# An antibody Fv against a WXG100 family protein

The target was a WXG100 family type VII secretion target from Acrocarpospora: MAETANPMHTALLDLRRRLRAELHVVEQALAKADQDMGGGLVWLGPEARRWRDDLGQRRTQIRRAADRLSIAIEDALAGQPSTVAESMADMYRRQMSGRL

The starting Fv, with each chain numbered sequentially, was: VH: DVQLQESGPSLVKPSQTLSLTCSVTGDSKSSNALSWIRKFPGNRLEYMGFVDNSGSAFYNPSLKSRISITRDTSKNQYYLDLNSVTTEDTATYYCANKRLDYWGQGTLVTVSA VL: DIVLTQSPATLSVTPGNSVSLSCRASQSIMFFLHWYQQKSHESPRLLIKYASILESGIPSRFSGSGSGTDFTLSINSVETEDFGMYFCQQSYDDLTTFGGGTKLEIK

Backbone model:
């Protein structure tokens, strides 16, 4: 049985690498935003407080979604062998090409 | 509902090959990939490598020249071979799934003249 | 290799008190850190996965926190069954590595 590199496994590795790079950028931006806010309320009034609370909630939601995606990628990688039969590789290549 | 069981000799002489078997029973989901880990005296854990369900393996670079991890799908068994052992290879050897959330009971292998 | 440094090496505690165990990575591993318990004559048991997710069947007095390089396992109101070794493990790199462990013992 001829086996070749599994294109799905390769694509998942590439997706993991790209996601990890984006998450590092987001973490750096969030740390800078916290530093720029100075830890105090630079905005006055109830609208400023609502904006701050909304921003905090959205940051939390984005972080949780990114973590779920990272975990899902790891789970998918664990389920994919590094090599597959040529026929399966061809199927994955067609599947990924048609879904871009 | 999956069970992992290590087996093999408990005593191996220096320069010989340490050979262990991991038998998997229960749900077939554990056939995706299997890892070997060892615990030295003094509680240091070392990841040795895995073999996936295609038969492809990953090895810890520190062991690369001496290690082989293979499988027999018809027997649902996985094998560890470690060549040219020394007393520094004395450890408790475990098999586990790739996520390391299911572990065998472990087997102590002593390397002694 | 990514080195995981656990501290303290030994932690003595009276049952009922709370403790925190530290794991520090030599480089960022994001949240790909996992915690295991190993009691005498037993195999390692997964407690916390991905820094903060409690494994099914693990008591809620266990919790994990941290990301990047600094991680903490917390045990609220330690029980006698909790004494033993605790290891951290990273899955960020292709080569999985473990910390040196913290022994939790009765004071």
């Amino acid at each position: 049985m001829a086996e070749t590199a599994n294109p799905m496994h390769t694509a998942l590795l590439d997706l993991r690498r790209r996601l990890r790079a984006e998450l590092h950028v987001v973490e750096q931006a969030l740390a800078k935003a916290d530093q720029d806010m100075g830890g105090g309320l630079v905005w006055l009034g109830p609208e400023a407080r609502r904006w701050r609370d909304d921003l905090g909630q959205r940051r939390t939601q984005i972080r949780r979604a990114a973590d779920r995606l990272s975990i899902a990628i790891e789970d998918a990688l664990a389920g994919q062998p590094s090599t597959v039969a040529e026929s399966m590789a061809d199927m994955y290549r067609r599947q990924m090409s048609g879904r871009l | 509902d999956v069970q992992l069981q290590e087996s093999g000799p408990s005593l191996v002489k220096p320069s010989q090959t340490l050979s262990l078997t991991c038998s998997v029973t229960g749900d077939s989901k554990s056939s995706n990939a299997l890892s070997w880990i060892r615990k030295f005296p003094g509680n240091r854990l070392e990841y040795m490598g895995f073999v996936d369900n295609s038969g492809s393996a990953f090895y810890n670079p520190s062991l690369k020249s001496r290690i082989s991890i293979t499988r027999d799908t018809s027997k649902n068994q996985y094998y560890l071979d470690l060549n040219s052992v020394t007393t520094e290879d004395t450890a408790t050897y475990y098999c586990a799934n790739k996520r390391l959330d299911y572990w065998g009971q472990g087997t102590l292998v002593t390397v002694s003249a | 290799d990514i080195v995981l440094t656990q501290s303290p090496a030994t932690l003595s505690v009276t049952p009922g008190n709370s403790v925190s165990l530290s794991c520090r990575a030599s480089q960022s591993i994001m949240f790909f850190l996992h915690w295991y318990q190993q009691k005498s004559h037993e195999s390692p048991r997964l407690l916390i996965k991905y820094a903060s997710i409690l494994e099914s069947g693990i008591p809620s007095r266990f919790s994990g926190s941290g990301s990047g390089t600094d991680f903490t396992l917390s045990i609220n109101s330690v029980e006698t069954e909790d004494f033993g070794m605790y290891f951290c493990q990273q899955s960020y790199d292709d080569l999985t590595t473990f910390g040196g462990g913290t022994k939790l013992e009765i004071k």

The site combined a helical surface with the loop after it. VL lay against the helices, around target R16, R20, L23 and D67 to E74. VH paired R99 with target D75 and held target P81, S82 and T83 with CDR-H2. All structures and binding effects here were computed rather than measured.

## CDR-H2 and the VL loops

Step 1 combined VH S54->N with VL F31->Y, and predicted binding fell sharply. VH S54 had hydrogen-bonded to target T83, and VL F31 had packed against target D67, S70 and I71. Both replacements were larger, so crowding was conceivable, but the variant could not be placed reliably enough to tell.

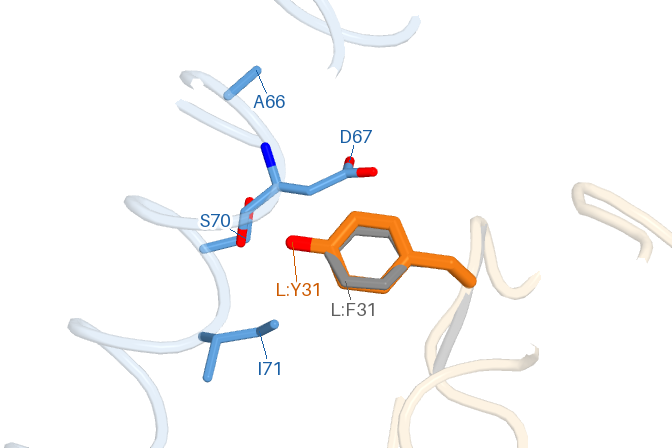
VL F31->Y, laid onto the earlier pose near target A66, D67, S70 and I71, with the old side chain gray, the new one orange and target residues blue. These views use one predicted model apiece and draw its polar contacts as dashes; a bond that most other predictions lack is treated as absent in the text.

Step 2, VH D52->S with VL F32->A, was probably neutral in the model. VH D52 had touched target P81 and hydrogen-bonded to S82; in a different pose, the serine bonded to the backbone of target A78. The small VL alanine gave up the ring's packing on target R20, S70 and E74. The new pose may have compensated. Neither substitution was kept.

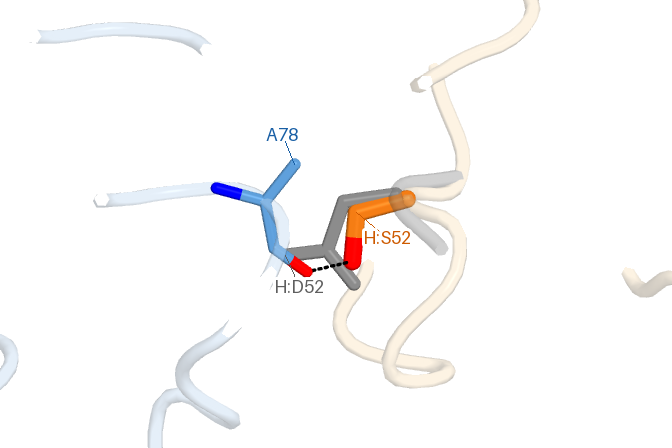
VH D52->S near target A78, with the old binder laid onto the new pose.

In step 3, VL S91->Y with VL D94->S amounted to a large predicted downgrade. VL S91 had only grazed target R20, while VL D94 had formed a salt bridge with target R16. Added bulk or lost charge could have been responsible, but no dependable pose emerged.

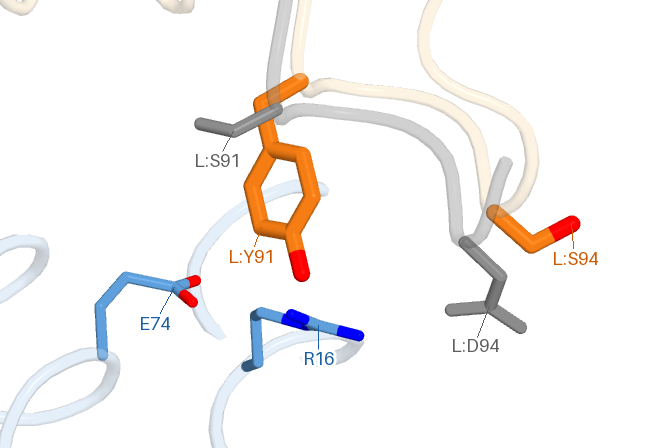
VL S91->Y and D94->S, with target R16 and E74.

## The S82–T83 loop and the helix face

Step 4 concerned VH S56->N, and predicted binding improved. Like serine, asparagine hydrogen-bonded to target S82 and T83, while VH S54 lost its bond to T83. The longer amide may have met these hydroxyls at a better angle, though the contacts showed no obvious gain. This became the best design so far.

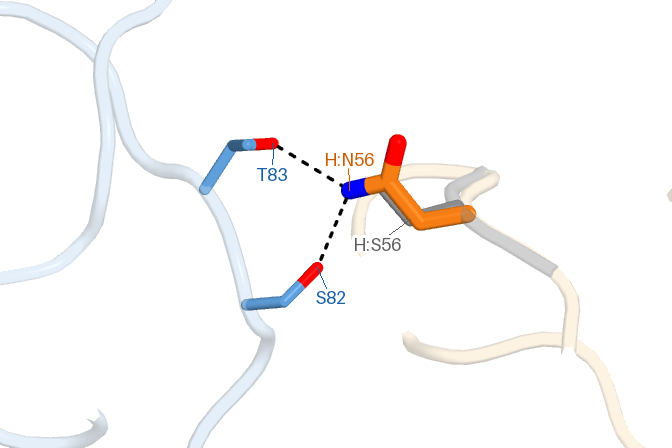
VH S56->N beside target S82 and T83.

Step 5, VL F32->M with VL Y50->F, probably made a worse binder, by prediction. Methionine kept the packing on target E74 but lost S70. VL F50 retained target I71 and added E74, yet lacked tyrosine's hydroxyl on this acidic surface. Either change could have carried the cost.

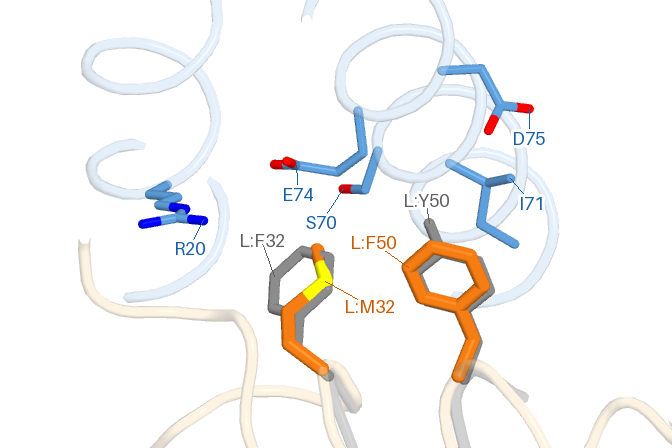
VL F32->M and Y50->F among target R20, S70, I71, E74 and D75.

At step 6, VL F31->I counted as a predicted upgrade. Isoleucine let go of target S70 but still packed on D67 and I71. A compact, branched side chain perhaps fitted against the helix more comfortably than a ring. With VH N56 and VL I31, this was now the best design so far.

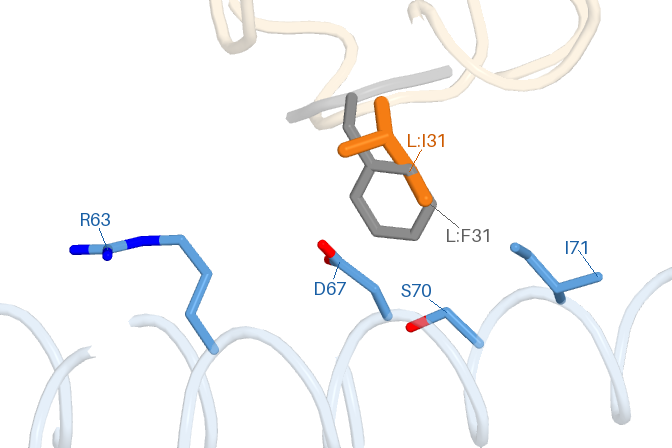
VL F31->I against target R63, D67, S70 and I71.

## VH between target D75 and T83

For VH D52->E, in step 7, predicted binding held. Glutamate preserved the contact with target P81 and the bonds to the side chain and backbone of S82, adding some packing on S82. Possibly offsetting this, VH N32 left target G79, and VH S54 lost a bond it had been making to the T83 backbone. The aspartate stayed.

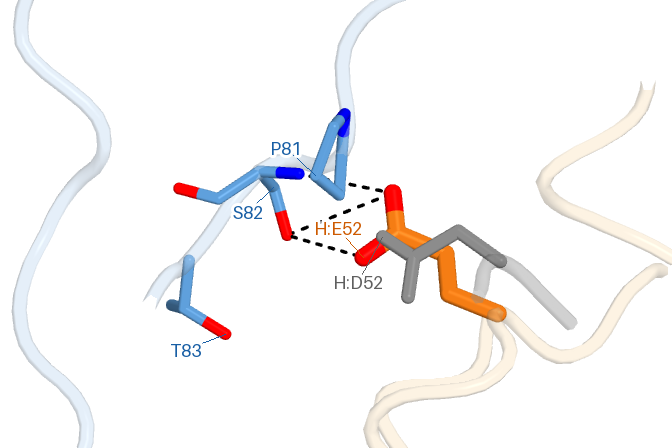
VH D52->E beside target P81, S82 and T83.

Step 8 paired VH N56->D with VH R99->Y and gave a probably weaker binder in the model. Aspartate, lacking the amide's hydrogen-bond donor, scarcely reached target S82 and T83. Tyrosine still packed on target A78 but could not replace arginine's salt bridge to D75. VH D52 also loosened its hold on the loop, so the loss had several plausible sources.

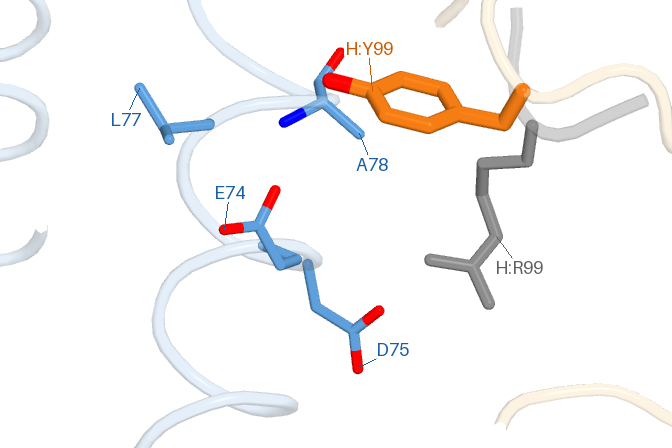
VH R99->Y near target E74, D75, L77 and A78.

Step 9's VH N53->V was a neutral substitution for predicted binding. Valine packed on target P81, which asparagine had only brushed. This nonpolar contact apparently added little, and it was not carried forward.

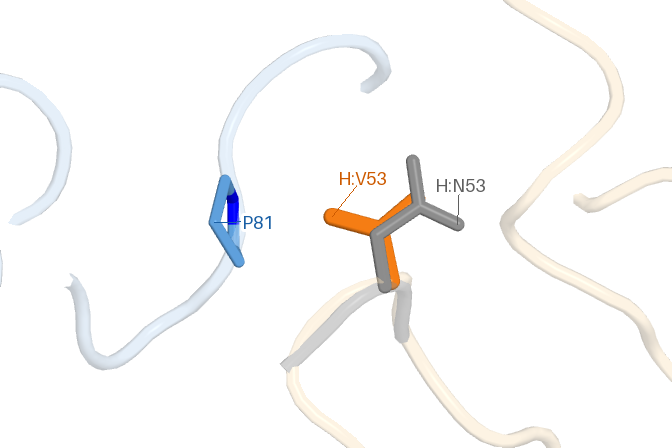
VH N53->V beside target P81.

With VH S54->V in step 10, predicted binding worsened. Valine also packed on target P81, but sacrificed serine's hydrogen bond to the T83 backbone. VH D52 lost both P81 and its bond to the S82 backbone, suggesting that the branched side chain disturbed its neighbor.

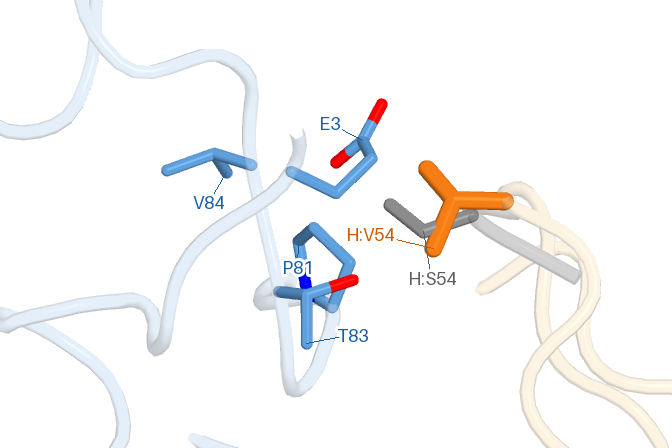
VH S54->V among target E3, P81, T83 and V84.

Step 11, VH D52->S with VH R99->K, was expected to bind far worse. The pose shifted, and the serine bonded to target D75 instead of S82. Lysine, despite its charge, found no stable partner, while VH S54 and N56 lost their bonds to target T83. The same serine had been tolerated in step 2, but in another background, so lysine could not be singled out.

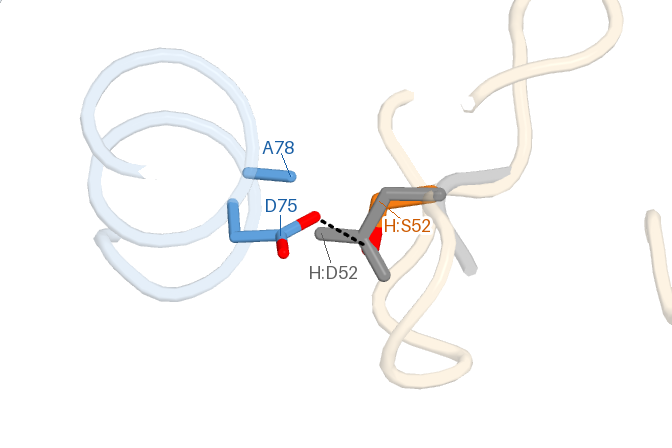
VH D52->S near target D75 and A78, with the old binder laid onto the new pose.

In step 12, VH N32->V proved neutral in the prediction. Asparagine had rested on target G79, whereas valine made no lasting contact. That contact seemed dispensable, and the best design so far stood.

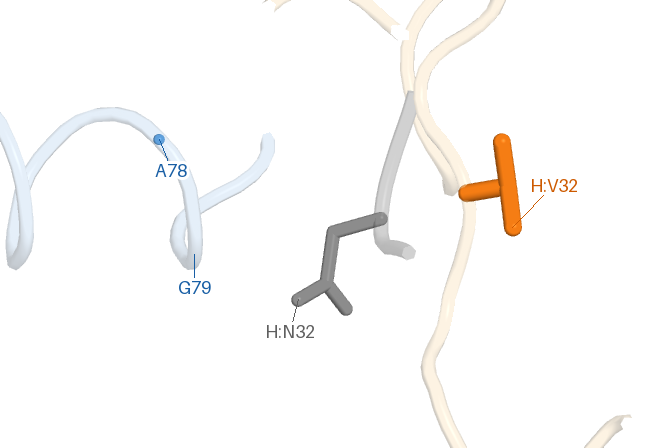
VH N32->V near target A78 and G79.

## Along the helix and into the loop

Step 13 brought VL I31->V with VL Y50->F, and predicted binding declined. One carbon shorter, valine kept target D67 but no longer reached I71, on which VL F50 still packed. Lost nonpolar packing was a reasonable explanation, although the missing hydroxyl was shared with step 5 and remained a suspect.

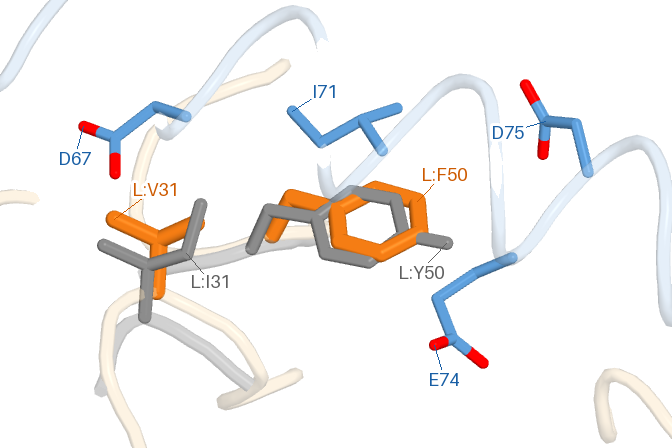
VL I31->V and Y50->F near target D67, I71, E74 and D75.

Step 14, VH R99->V with VL I31->H, was probably a much worse binder, as modelled. Valine lost the salt bridge to target D75 and hardly met A78. Histidine traded packing on target D67 and I71 for packing and a hydrogen bond at S70. New contacts elsewhere, including VL M30 on target L23, apparently could not make up for the paired changes.

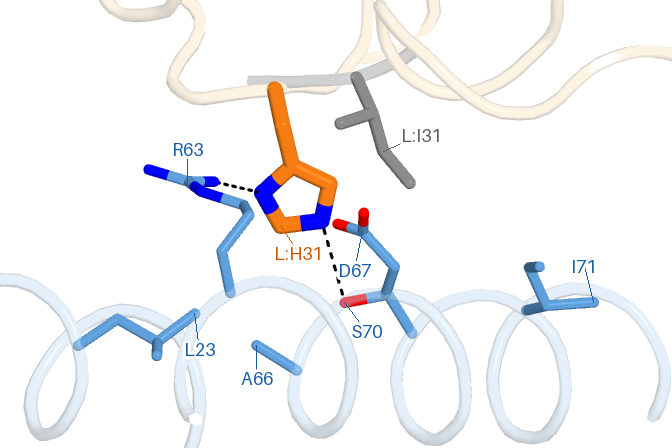
VL I31->H among target L23, R63, A66, D67, S70 and I71.

At step 15, VH N32->D came out neutral for predicted binding and was set aside. Aspartate only skimmed target A78 and G79. The salt bridge from VH R99 to target D75 also disappeared, which suggested that this ion pair was not itself essential.

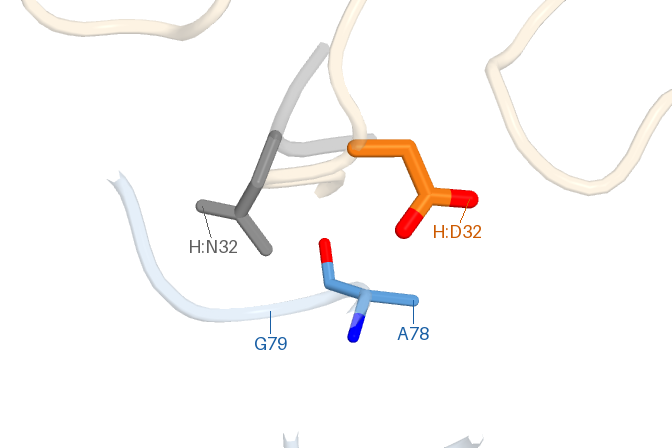
VH N32->D near target A78 and G79.

In step 16, VH D52->E with VL F32->I improved predicted binding, and both were kept. Glutamate left target P81 but bonded to and packed on S82. Isoleucine kept target E74 and released S70. VL Y50 gained packing on E74, and VL M30 moved from target R20 to L23. Since the glutamate alone had been neutral in this background, the gain likely required the isoleucine, alone or in concert with it.

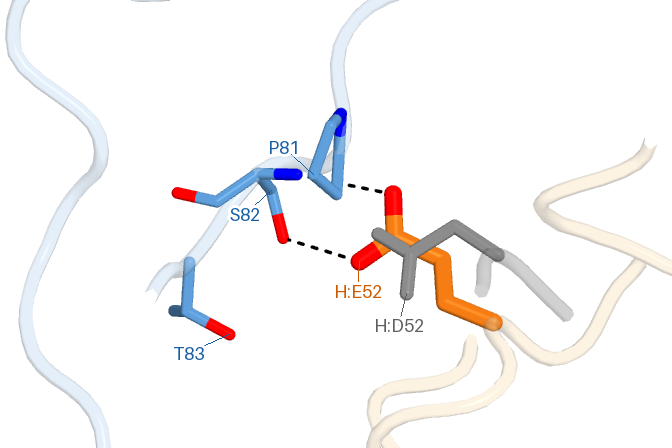
VH D52->E beside target P81, S82 and T83.

## The assembled interface

The best design overall came from step 16 and carried VH D52->E, VH S56->N, VL F31->I and VL F32->I. It was predicted to bind far better than the start, with moderate confidence in the modelled interface.

Its sequence was: VH: DVQLQESGPSLVKPSQTLSLTCSVTGDSKSSNALSWIRKFPGNRLEYMGFVENSGNAFYNPSLKSRISITRDTSKNQYYLDLNSVTTEDTATYYCANKRLDYWGQGTLVTVSA VL: DIVLTQSPATLSVTPGNSVSLSCRASQSIMIILHWYQQKSHESPRLLIKYASILESGIPSRFSGSGSGTDFTLSINSVETEDFGMYFCQQSYDDLTTFGGGTKLEIK

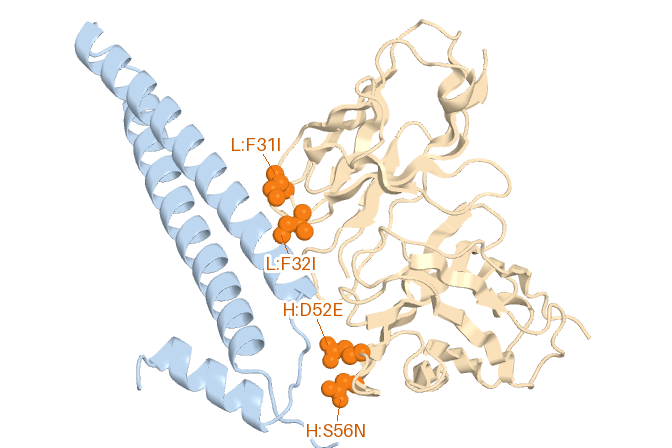
The whole final complex, with the target pale blue, the binder pale orange and side chains that differ from the start as orange spheres.

On the helix, the predictions favored branched nonpolar side chains: isoleucine at VL 31 against target D67 and I71, and probably at VL 32 against E74. Beside them, VL Y50 packed on target I71 and E74 and hydrogen-bonded to D75, while VL M30 and Y92 covered target L23 and R20.

On the loop, they favored hydrogen-bonding partners for target S82 and T83: an acid at VH 52, a small serine at VH 54 and an amide at VH 56. VH R99 ended up packing on target A78 and bonding to the D75 backbone. VH 32 and 53 tolerated the changes tried.

The clearest thing to avoid was valine at VH 54. Replacing VH R99, removing the hydroxyl of VL Y50, or exchanging VL I31 for valine or histidine also accompanied weaker predicted binding, though only ever alongside a second substitution.